# Substitutions in a minibinder against a bacterial Zn peptidase

The target is a bacterial Zn peptidase: MMTTVKSVIEQHGSSAPVNIEQMIRDLGIELDKEAKLSPEISGQIEMLENDTYKISANGDHHYYRRRFTMAHELAHYILHRDLIGRGLDDNQMYRSTVAGNFYNPRVQPSHEIEANQLAADLLVPGKVLRKLWESGERNLEKLAKQFQVSKSAMEIRLKTLNLK

The starting minibinder is: MSEEGMSESDRSRMEALRSLFIRTEIPALLENPKPSPELKKELEEVKKKMKEAKNLEEQLKAVRELWEVSEKIAAQ

In silico complex, binder last:
């Protein structure tokens, strides 16, 4: 019953911090949140041989950054699933880099922008942030800690919701 | 093309996006007094498109339009 993307988002997206790890697991996606990846790779999503998926986040990164990476890769699963699993070799894995990406030839910069946008929406749900803001919490650092995201990510989120 | 021809995977993704934005993101923007009347009109138009989307492609287009409006709000 709890296996649709809609039900998982609704279950986990009503409070802060959003349990992104459990969302991934609830969808049947394998998660390596401390993956050994080359330094320029933040994370990746790949289709496995049994037609399930695996998300990896670079274990060398701080946990808040890894949370964003996990949400970013989940966003690709939601938005760009047809780009992930044509799987004949490593070039068909979807990888995200610190500076941009490891390109699948069909991936465009707009796909990365969209994944970042949805990742922010998933980790910092607008209704939850607005509720905290209206209850009187205005401290950027405390809000960022509450959602377990970077201060810069929270600042952007406040601006896009027109709270600041 | 009817929603009945859509794969279950596509339907699940379409419905998830509709729910996320209609239930959380759009209300958070619309309840804010700061956006101009024209930006609020754009939000209402996007909300209608999200409600009326008949397939995943239309839903994704509406989501992209919402992000564009959100960027305009951030640029004020």
């Amino acid at each position: 019953m709890m296996t649709t993307v809609k039900s998982v988002i609704e279950q986990h997206g009503s409070s802060a911090p959003v349990n992104i790890e459990q969302m991934i697991r609830d969808l049947g996606i394998e998660l390596d949140k401390e993956a050994k990846l080359s330094p320029e790779i933040s994370g990746q999503i790949e289709m496995l041989e049994n037609d399930t998926y695996k998300i990896s986040a670079n274990g060398d990164h701080h946990y808040y950054r890894r949370r964003f990476t996990m949400a970013h890769e989940l966003a690709h699963y939601i938005l760009h699933r047809d780009l992930i699993g044509r799987g004949l070799d490593d070039n068909q894995m979807y990888r995200s880099t610190v500076a941009g990406n490891f390109y699948n030839p069909r991936v465009q910069p707009s796909h990365e922008i969209e994944a970042n946008q949805l990742a922010a929406d998933l980790l910092v749900p607008g209704k939850v942030l607005r509720k905290l803001w209206e209850s009187g919490e205005r401290n950027l650092e405390k809000l960022a800690k509450q959602f377990q995201v970077s201060k810069s990510a929270m600042e952007i989120r406040l601006k896009t919701l027109n709270l600041k | 093309m009817s929603e009945e021809g859509m794969s279950e995977s596509d339907r699940s993704r379409m419905e998830a996006l509709r729910s996320l934005f209609i239930r959380t993101e759009i209300p958070a923007l619309l309840e804010n007094p700061k956006p101009s009347p024209e930006l609020k009109k754009e939000l209402e138009e996007v909300k209608k498109k999200m409600k009326e989307a008949k397939n995943l492609e239309e839903q994704l287009k509406a989501v992209r339009e919402l992000w564009e409006v959100s960027e305009k709000i951030a640029a004020q």

All structures and binding effects here are computed estimates that experiments would still have to confirm.

## Ala28 to Ser

What happens to binding when the binder's Ala28 becomes Ser? It is predicted to go down.

In helix 1, Ala28 rests against the target's Gly126 and hydrogen bonds through its backbone to Arg130. Serine touches both, but trades that bond for one to the Gly126 backbone, which may not repay the cost of taking a hydroxyl out of water. The start remains the best design so far.

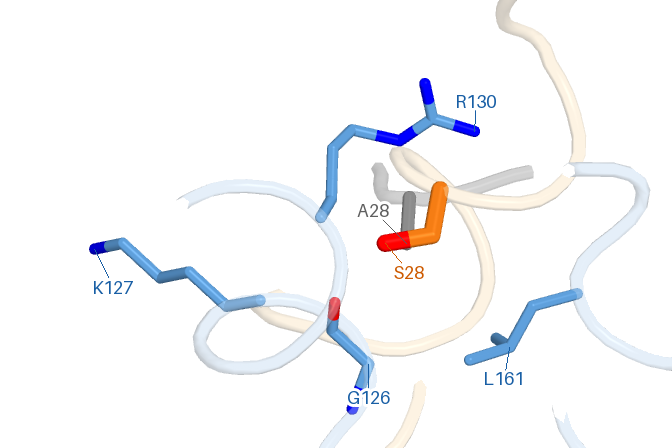
Ala28 to Ser, with the old side chain in gray, the new one in orange, and target residues Gly126, Lys127, Arg130 and Leu161 in blue. The close-ups each come from a single predicted structure, whose polar contacts are dashed; the description keeps to bonds found in a majority of the models.

## Trp67 to Tyr

Which way does binding move with Trp67 to Tyr? Sharply downward, in the prediction.

Trp67, in helix 3, lies against the target's Glu114, Gln117 and Leu118 and hydrogen bonds to Asp121. Tyrosine keeps these partners and adds a bond to the Leu118 backbone. However, the binder's Leu17 and Phe21 both lose the target's Leu118, and Phe21 also loses Asp121, so the cost may lie in neighboring packing. Trp67 stays.

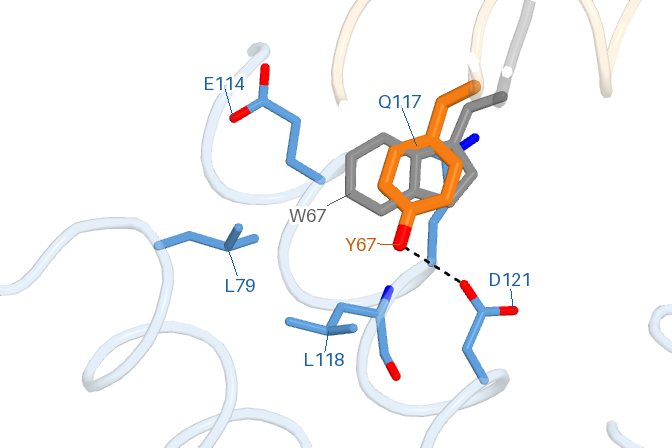
Trp67 to Tyr beside target residues Glu114, Gln117, Leu118 and Asp121.

## Glu25 to Asp and Glu31 to Trp

Would a colleague be right that Glu25 to Asp with Glu31 to Trp weakens binding? Yes, predicted binding is much weaker.

In helix 1, Glu25 forms a salt bridge with the target's Arg157 and a hydrogen bond to the Gly126 backbone, while Glu31 touches the target's Arg130. The shorter aspartate may not reach as well, but there is no reliable model of this complex to check. Neither substitution is kept.

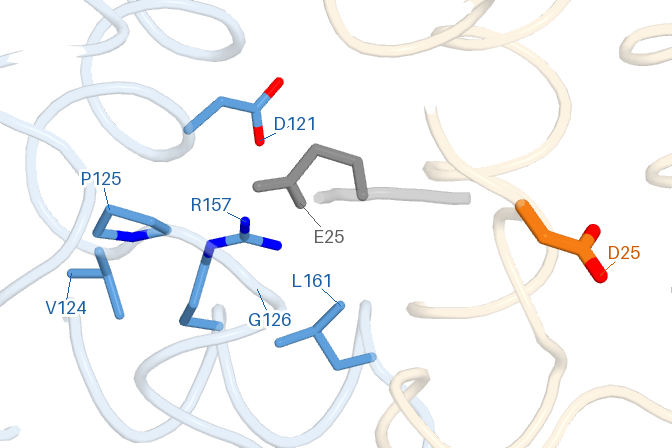
Glu25 to Asp, overlaid on the earlier pose, near target residues Asp121, Gly126 and Arg157.

## Asn32 to Asp and Trp67 to Leu

Does the binder attach better after Asn32 to Asp and Trp67 to Leu? No, it is expected to attach far less well.

The loop residue Asn32 hydrogen bonds to the target's backbone at Leu161 and Asn162. Aspartate gives this up for a salt bridge with Arg130. Leucine at 67 still meets the target's Glu114 and Gln117 but loses Leu118 and Asp121. Either loss could matter, and the pair is dropped.

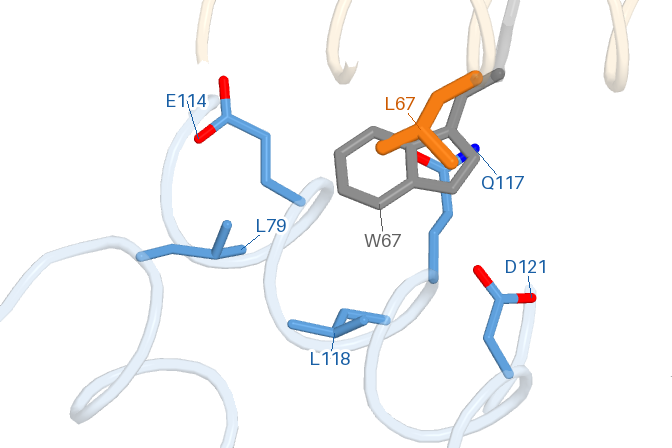
Trp67 to Leu with target residues Glu114, Gln117, Leu118 and Asp121.

## Arg13 to Pro and Glu25 to Gly

Suppose we introduce Arg13 to Pro and Glu25 to Gly: what happens to binding? Computed binding decreases steeply.

Arg13 contacts the target's Ile78 and Arg81, and Glu25 pairs with the target's Arg157. The variant cannot be placed with confidence. Proline and glycine both tend to destabilize helices, so helix 1 itself may suffer. The start is retained.

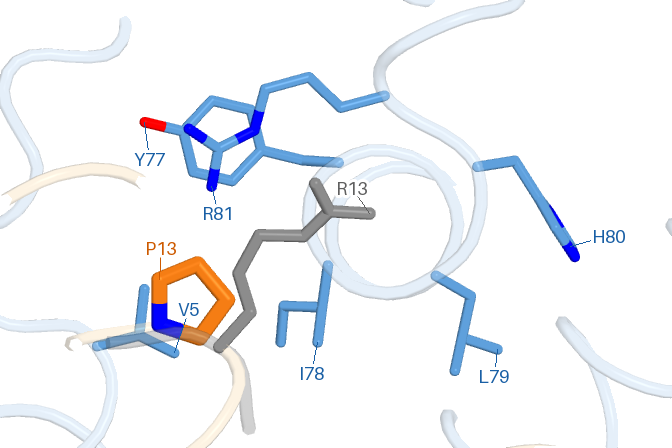
Arg13 to Pro, overlaid on the earlier pose, near target residues Ile78, Leu79 and Arg81.

## Glu25 to Ala and Trp67 to Phe

How do Glu25 to Ala and Trp67 to Phe change binding? They are predicted to erode it severely.

The new contacts are uncertain, but alanine cannot form a salt bridge with the target's Arg157, and phenylalanine lacks the ring NH that tryptophan offers the target's Asp121. Neither is carried forward.

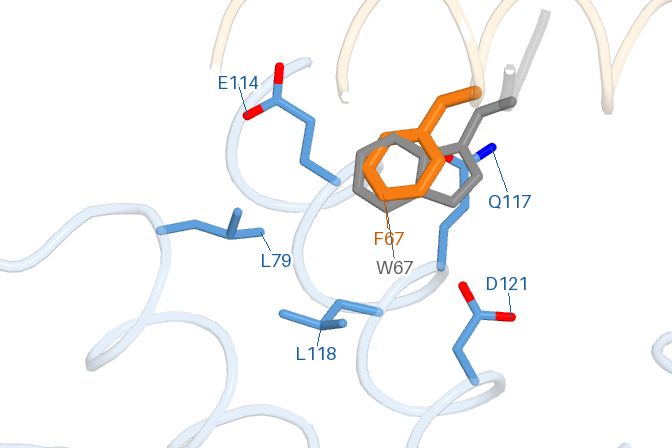
Trp67 to Phe among target residues Glu114, Gln117, Leu118 and Asp121.

## Glu25 to His and Ala74 to Ser

What happens to binding in the variant with Glu25 to His and Ala74 to Ser? It is predicted to fall a long way.

Histidine hydrogen bonds to the target's Asp121 and touches Leu161, but loses the links to Arg157 and Gly126. In helix 3, Ser74 bonds to the backbone of the target's Lys159, which alanine simply touched. The binder's Asn32 and Trp67 also lose their bonds to the target's Leu161 and Asp121, respectively. The new bonds seem a poor exchange, and the variant is set aside.

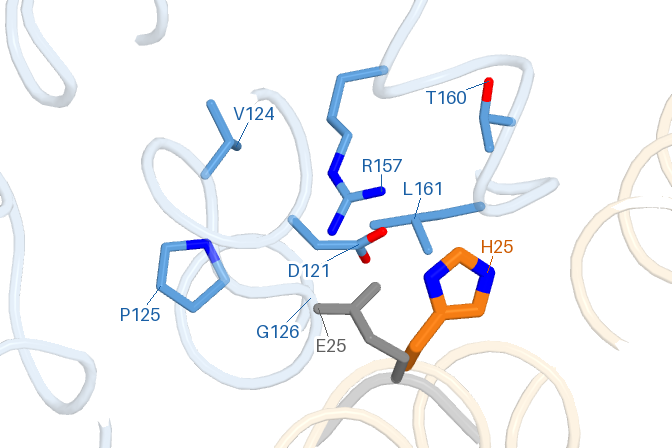
Glu25 to His with target residues Asp121, Gly126, Arg157 and Leu161.

## Phe21 to Lys and Thr24 to Trp

In which direction do Phe21 to Lys and Thr24 to Trp move binding? Downward, by a large predicted margin.

In helix 1, Phe21 sits against the target's Leu118 and Asp121, while Thr24 only grazes the target's Gly126 and Lys127. No dependable structure emerges, though a charge beside leucine or a bulky ring in place of threonine could each be disruptive. Both are discarded.

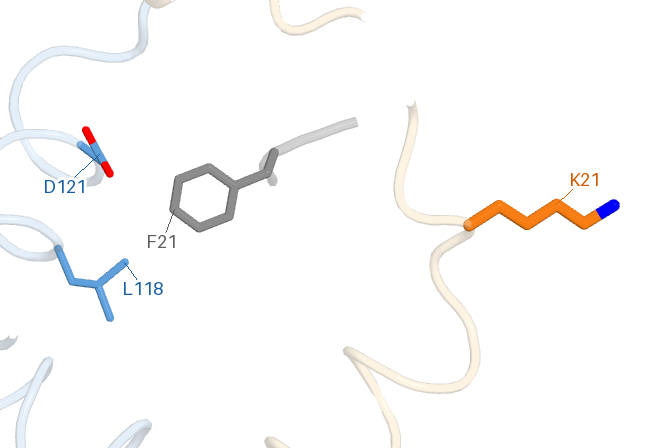
Phe21 to Lys, overlaid on the earlier pose, near target residues Leu118 and Asp121.

## Ala16 to Ser and Leu29 to Phe

Would a colleague be right that Ala16 to Ser with Leu29 to Phe binds more poorly? Yes, much more poorly, according to the prediction.

Both sit in helix 1, with Ala16 against the target's Val5 and Lys6, and Leu29 against its Leu161. These spots may not welcome extra polarity and bulk, respectively, but the modelled complex is too uncertain to tell. The start remains the best design so far.

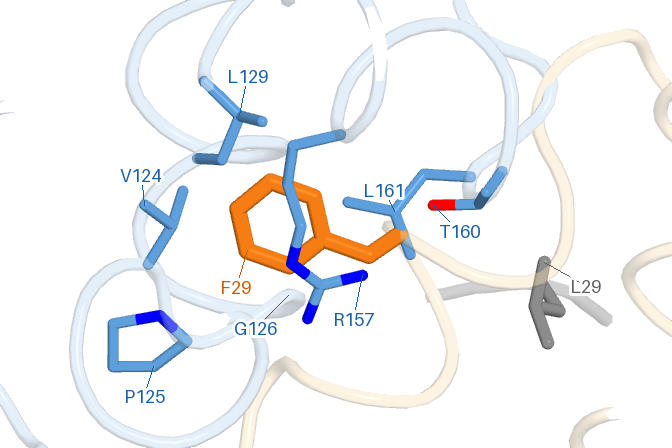
Leu29 to Phe, overlaid on the earlier pose, near target residues Gly126, Arg157 and Leu161.

## Phe21 to Met and Leu29 to Trp

Is attachment better after Phe21 to Met and Leu29 to Trp? No, it is computed to be far worse.

Methionine removes the ring that meets the target's Leu118 and Asp121, and tryptophan is much larger than the leucine beside the target's Leu161. Both are still hydrophobic, which suggests that shape matters, although no trustworthy pose supports this. Neither is kept.

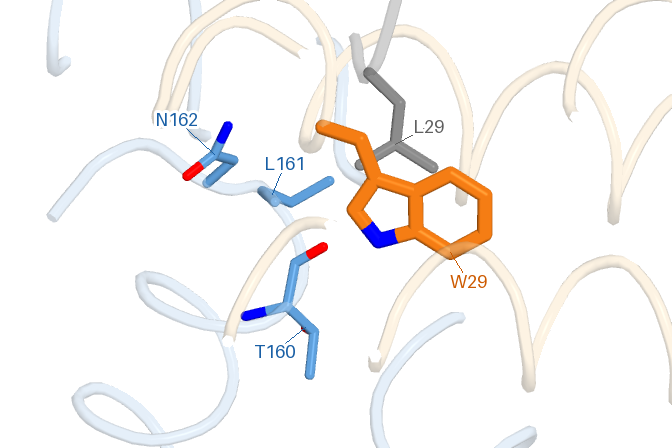
Leu29 to Trp, overlaid on the earlier pose, near target residues Thr160, Leu161 and Asn162.

## Ser19 to Phe and Pro35 to Val

Suppose we introduce Ser19 to Phe and Pro35 to Val: what happens to binding? Predicted binding increases.

Ser19, in helix 1, touches the target's Lys6 and hydrogen bonds to Glu10. Phenylalanine gives up the bond but spreads across Lys6, Ile9 and Glu10. In the loop, Val35 only skims the target's Asn162, against which proline rested. Among other shifts, the binder's Glu15 and Leu60 reach the target's Lys6 and Leu79, respectively.

A ring covering isoleucine and the carbon stems of two charged residues plausibly explains the gain, though neither substitution is tested alone. This becomes the best design so far.

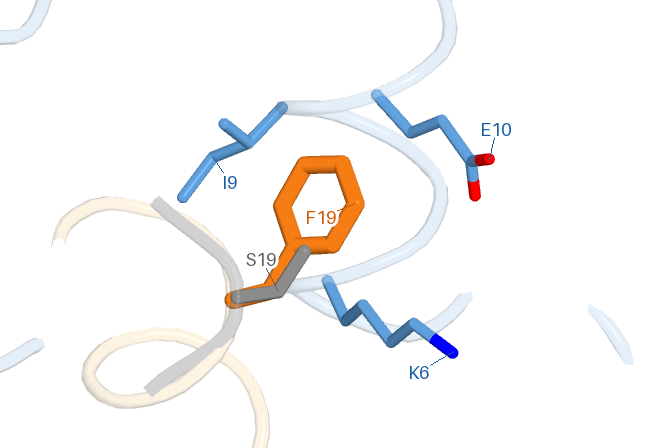
Ser19 to Phe with target residues Lys6, Ile9 and Glu10.

## Leu17 to Ile and Ala74 to Gln

Briefly, what do Leu17 to Ile and Ala74 to Gln do to binding? They are expected to weaken it greatly.

Leu17, in helix 1, fits against the target's hydrophobic Ile78, Leu79 and Leu118, and Ala74 now meets the target's Lys159 and Thr160. Isoleucine branches closer to the backbone and glutamine needs more room, so either might spoil the fit, but their placement is unresolved. The pair is dropped.

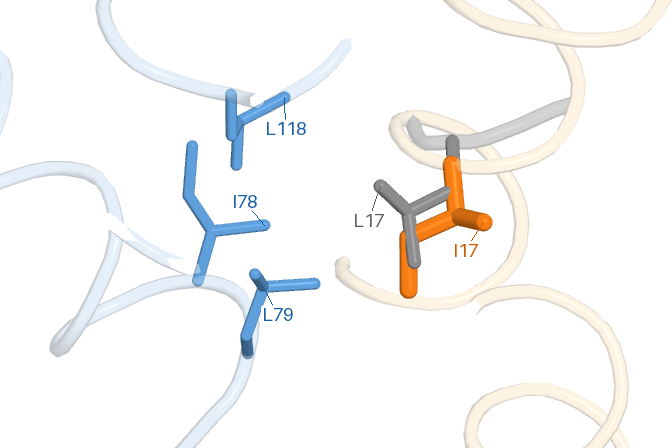
Leu17 to Ile with target residues Ile78, Leu79 and Leu118.

## Phe19 to Lys and Trp67 to Gln

What becomes of binding with Phe19 to Lys and Trp67 to Gln? It goes down sharply in the prediction.

The binder loses aromatic side chains that cover the target's Ile9 and Leu118, and the new lysine could be repelled by the target's Lys6. Without a reliable structure, this explanation is conjecture. Phe19 and Trp67 stay.

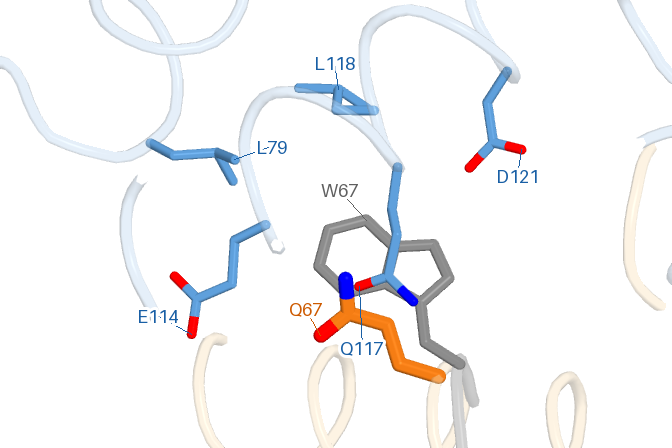
Trp67 to Gln, overlaid on the earlier pose, near target residues Gln117, Leu118 and Asp121.

## Glu25 to Leu and Trp67 to Leu

Which way does binding shift with Glu25 to Leu and Trp67 to Leu? Downward: modelled binding deteriorates badly.

Where this variant would sit is unclear. Leucine side chains can supply neither the salt bridge to the target's Arg157 nor the hydrogen bond to its Asp121, which may explain the drop. Neither substitution is retained.

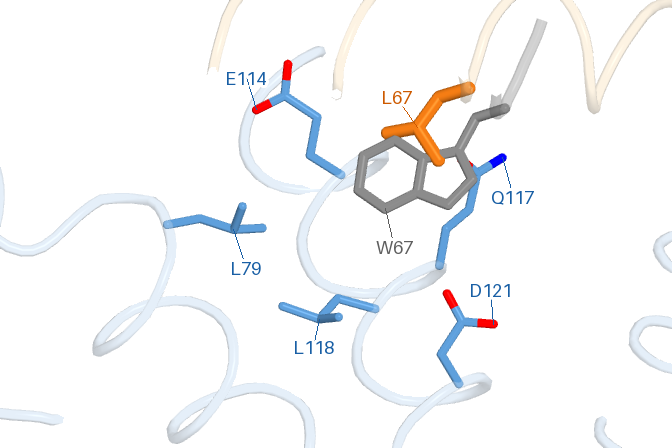
Trp67 to Leu beside target residues Leu79, Glu114, Gln117, Leu118 and Asp121.

## Ser12 to Asp

Would a colleague be right that Ser12 to Asp weakens binding? No, it is predicted to bind more strongly.

In the best design so far, Ser12 of helix 1 only brushes the target's Thr4 and Val5. Aspartate settles against both and hydrogen bonds to the backbone of Val5 and Lys6. These begin a target helix, where exposed NH groups typically suit a negative side chain, a likely reason for the gain. The binder's Leu20 also picks up the target's Ile9, while Glu15 leaves the target's Lys6. Asp12 is carried forward.

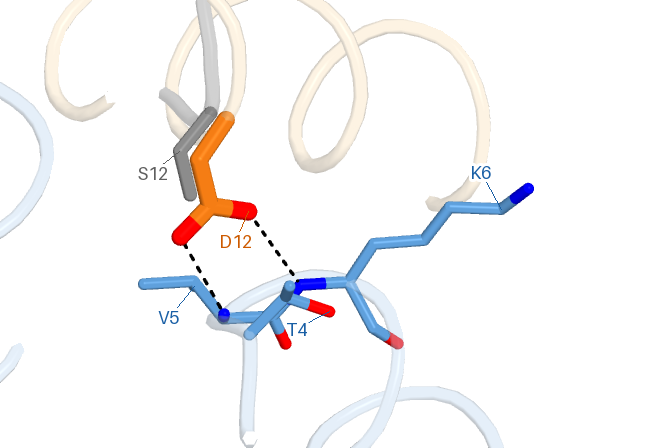
Ser12 to Asp with target residues Thr4, Val5 and Lys6.

## Glu25 to Ala and Leu60 to Tyr

Does the binder hold on better after Glu25 to Ala and Leu60 to Tyr? No, its predicted hold is much weaker.

In helix 3, Tyr60 keeps leucine's contact with the target's Leu79 and adds hydrogen bonds to His80 and Glu114. But Ala25 loses the target's Arg157 and Gly126 and hardly reaches Asp121, and the binder's Arg64 loses its salt bridge to the target's Glu114. The losses apparently dominate, and both substitutions are dropped.

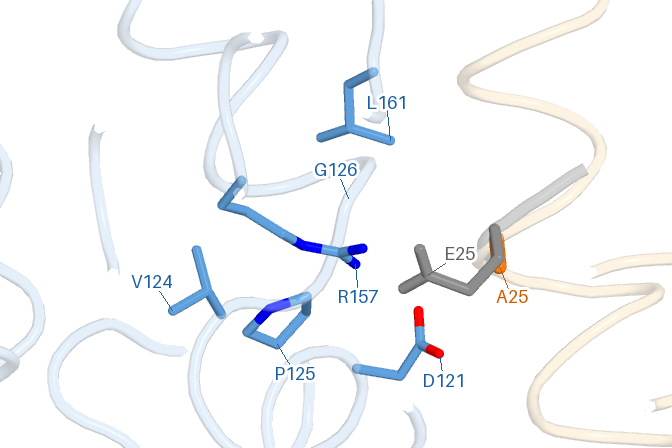
Glu25 to Ala with target residues Asp121, Gly126 and Arg157.

## Leu20 to Phe and Trp67 to Arg

Suppose we introduce Leu20 to Phe and Trp67 to Arg: what happens to binding? Computed binding increases.

In helix 1, Leu20 touches the target's Ile9, whereas phenylalanine also reaches Leu118, Asp121 and Leu122. Arg67 leaves the target's Glu114 and Leu118, keeps Gln117, and replaces the hydrogen bond to Asp121 with a salt bridge. Elsewhere, the binder's Arg13 gains a salt bridge to the target's Asp82, and Leu17 loses the target's Leu118.

The substitutions may be complementary, with the ring covering hydrophobic surface while arginine supplies charge, but their effects cannot be separated. Both are kept.

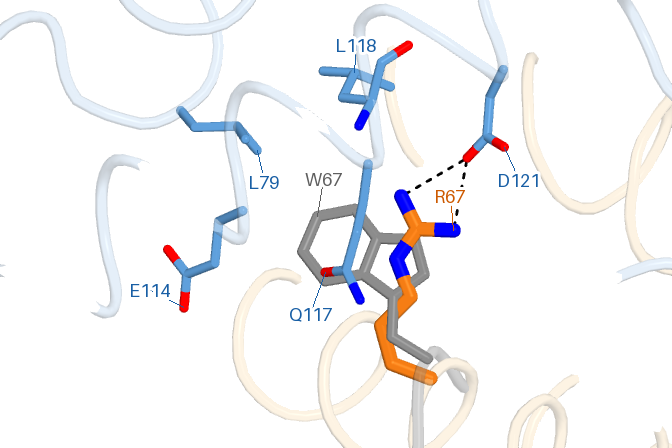
Trp67 to Arg with target residues Glu114, Gln117, Leu118 and Asp121.

## What this target wants from a binder

The best design overall carries Ser12 to Asp, Ser19 to Phe, Leu20 to Phe, Pro35 to Val and Trp67 to Arg. Its interface is modelled with confidence, and it is predicted to bind far better than the start.

Its sequence is: MSEEGMSESDRDRMEALRFFFIRTEIPALLENPKVSPELKKELEEVKKKMKEAKNLEEQLKAVRELREVSEKIAAQ

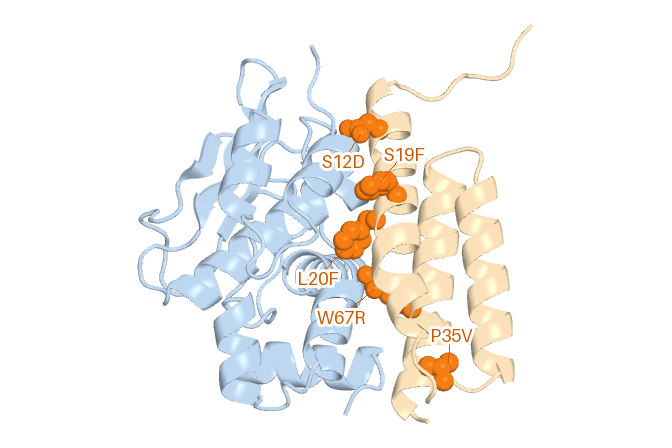
The final complex, with the target in pale blue, the binder in pale orange, and side chains that differ from the start as orange spheres.

The predictions favor a hydrophobic face on helix 1: phenylalanines at 19, 20 and 21 over the target's Ile9, Leu118 and Leu122, leucine at 17 against its Ile78 and Leu79, and leucine at 29 against its Leu161. Around this face, they favor aspartate at 12 for the target's backbone at Val5 and Lys6, glutamate at 25 for its Arg157, and arginine at 67 for its Asp121, at least alongside the binder's Phe20.

They argue against serine at 28 and tyrosine at 67, each tested alone. Every variant replacing the binder's Glu25 fares much worse, as do those with large rings at 29 or with leucine, phenylalanine or glutamine at 67, though all of these carry a second substitution. Above all, the predictions discourage adding hydrogen bonds at the expense of existing packing and salt bridges.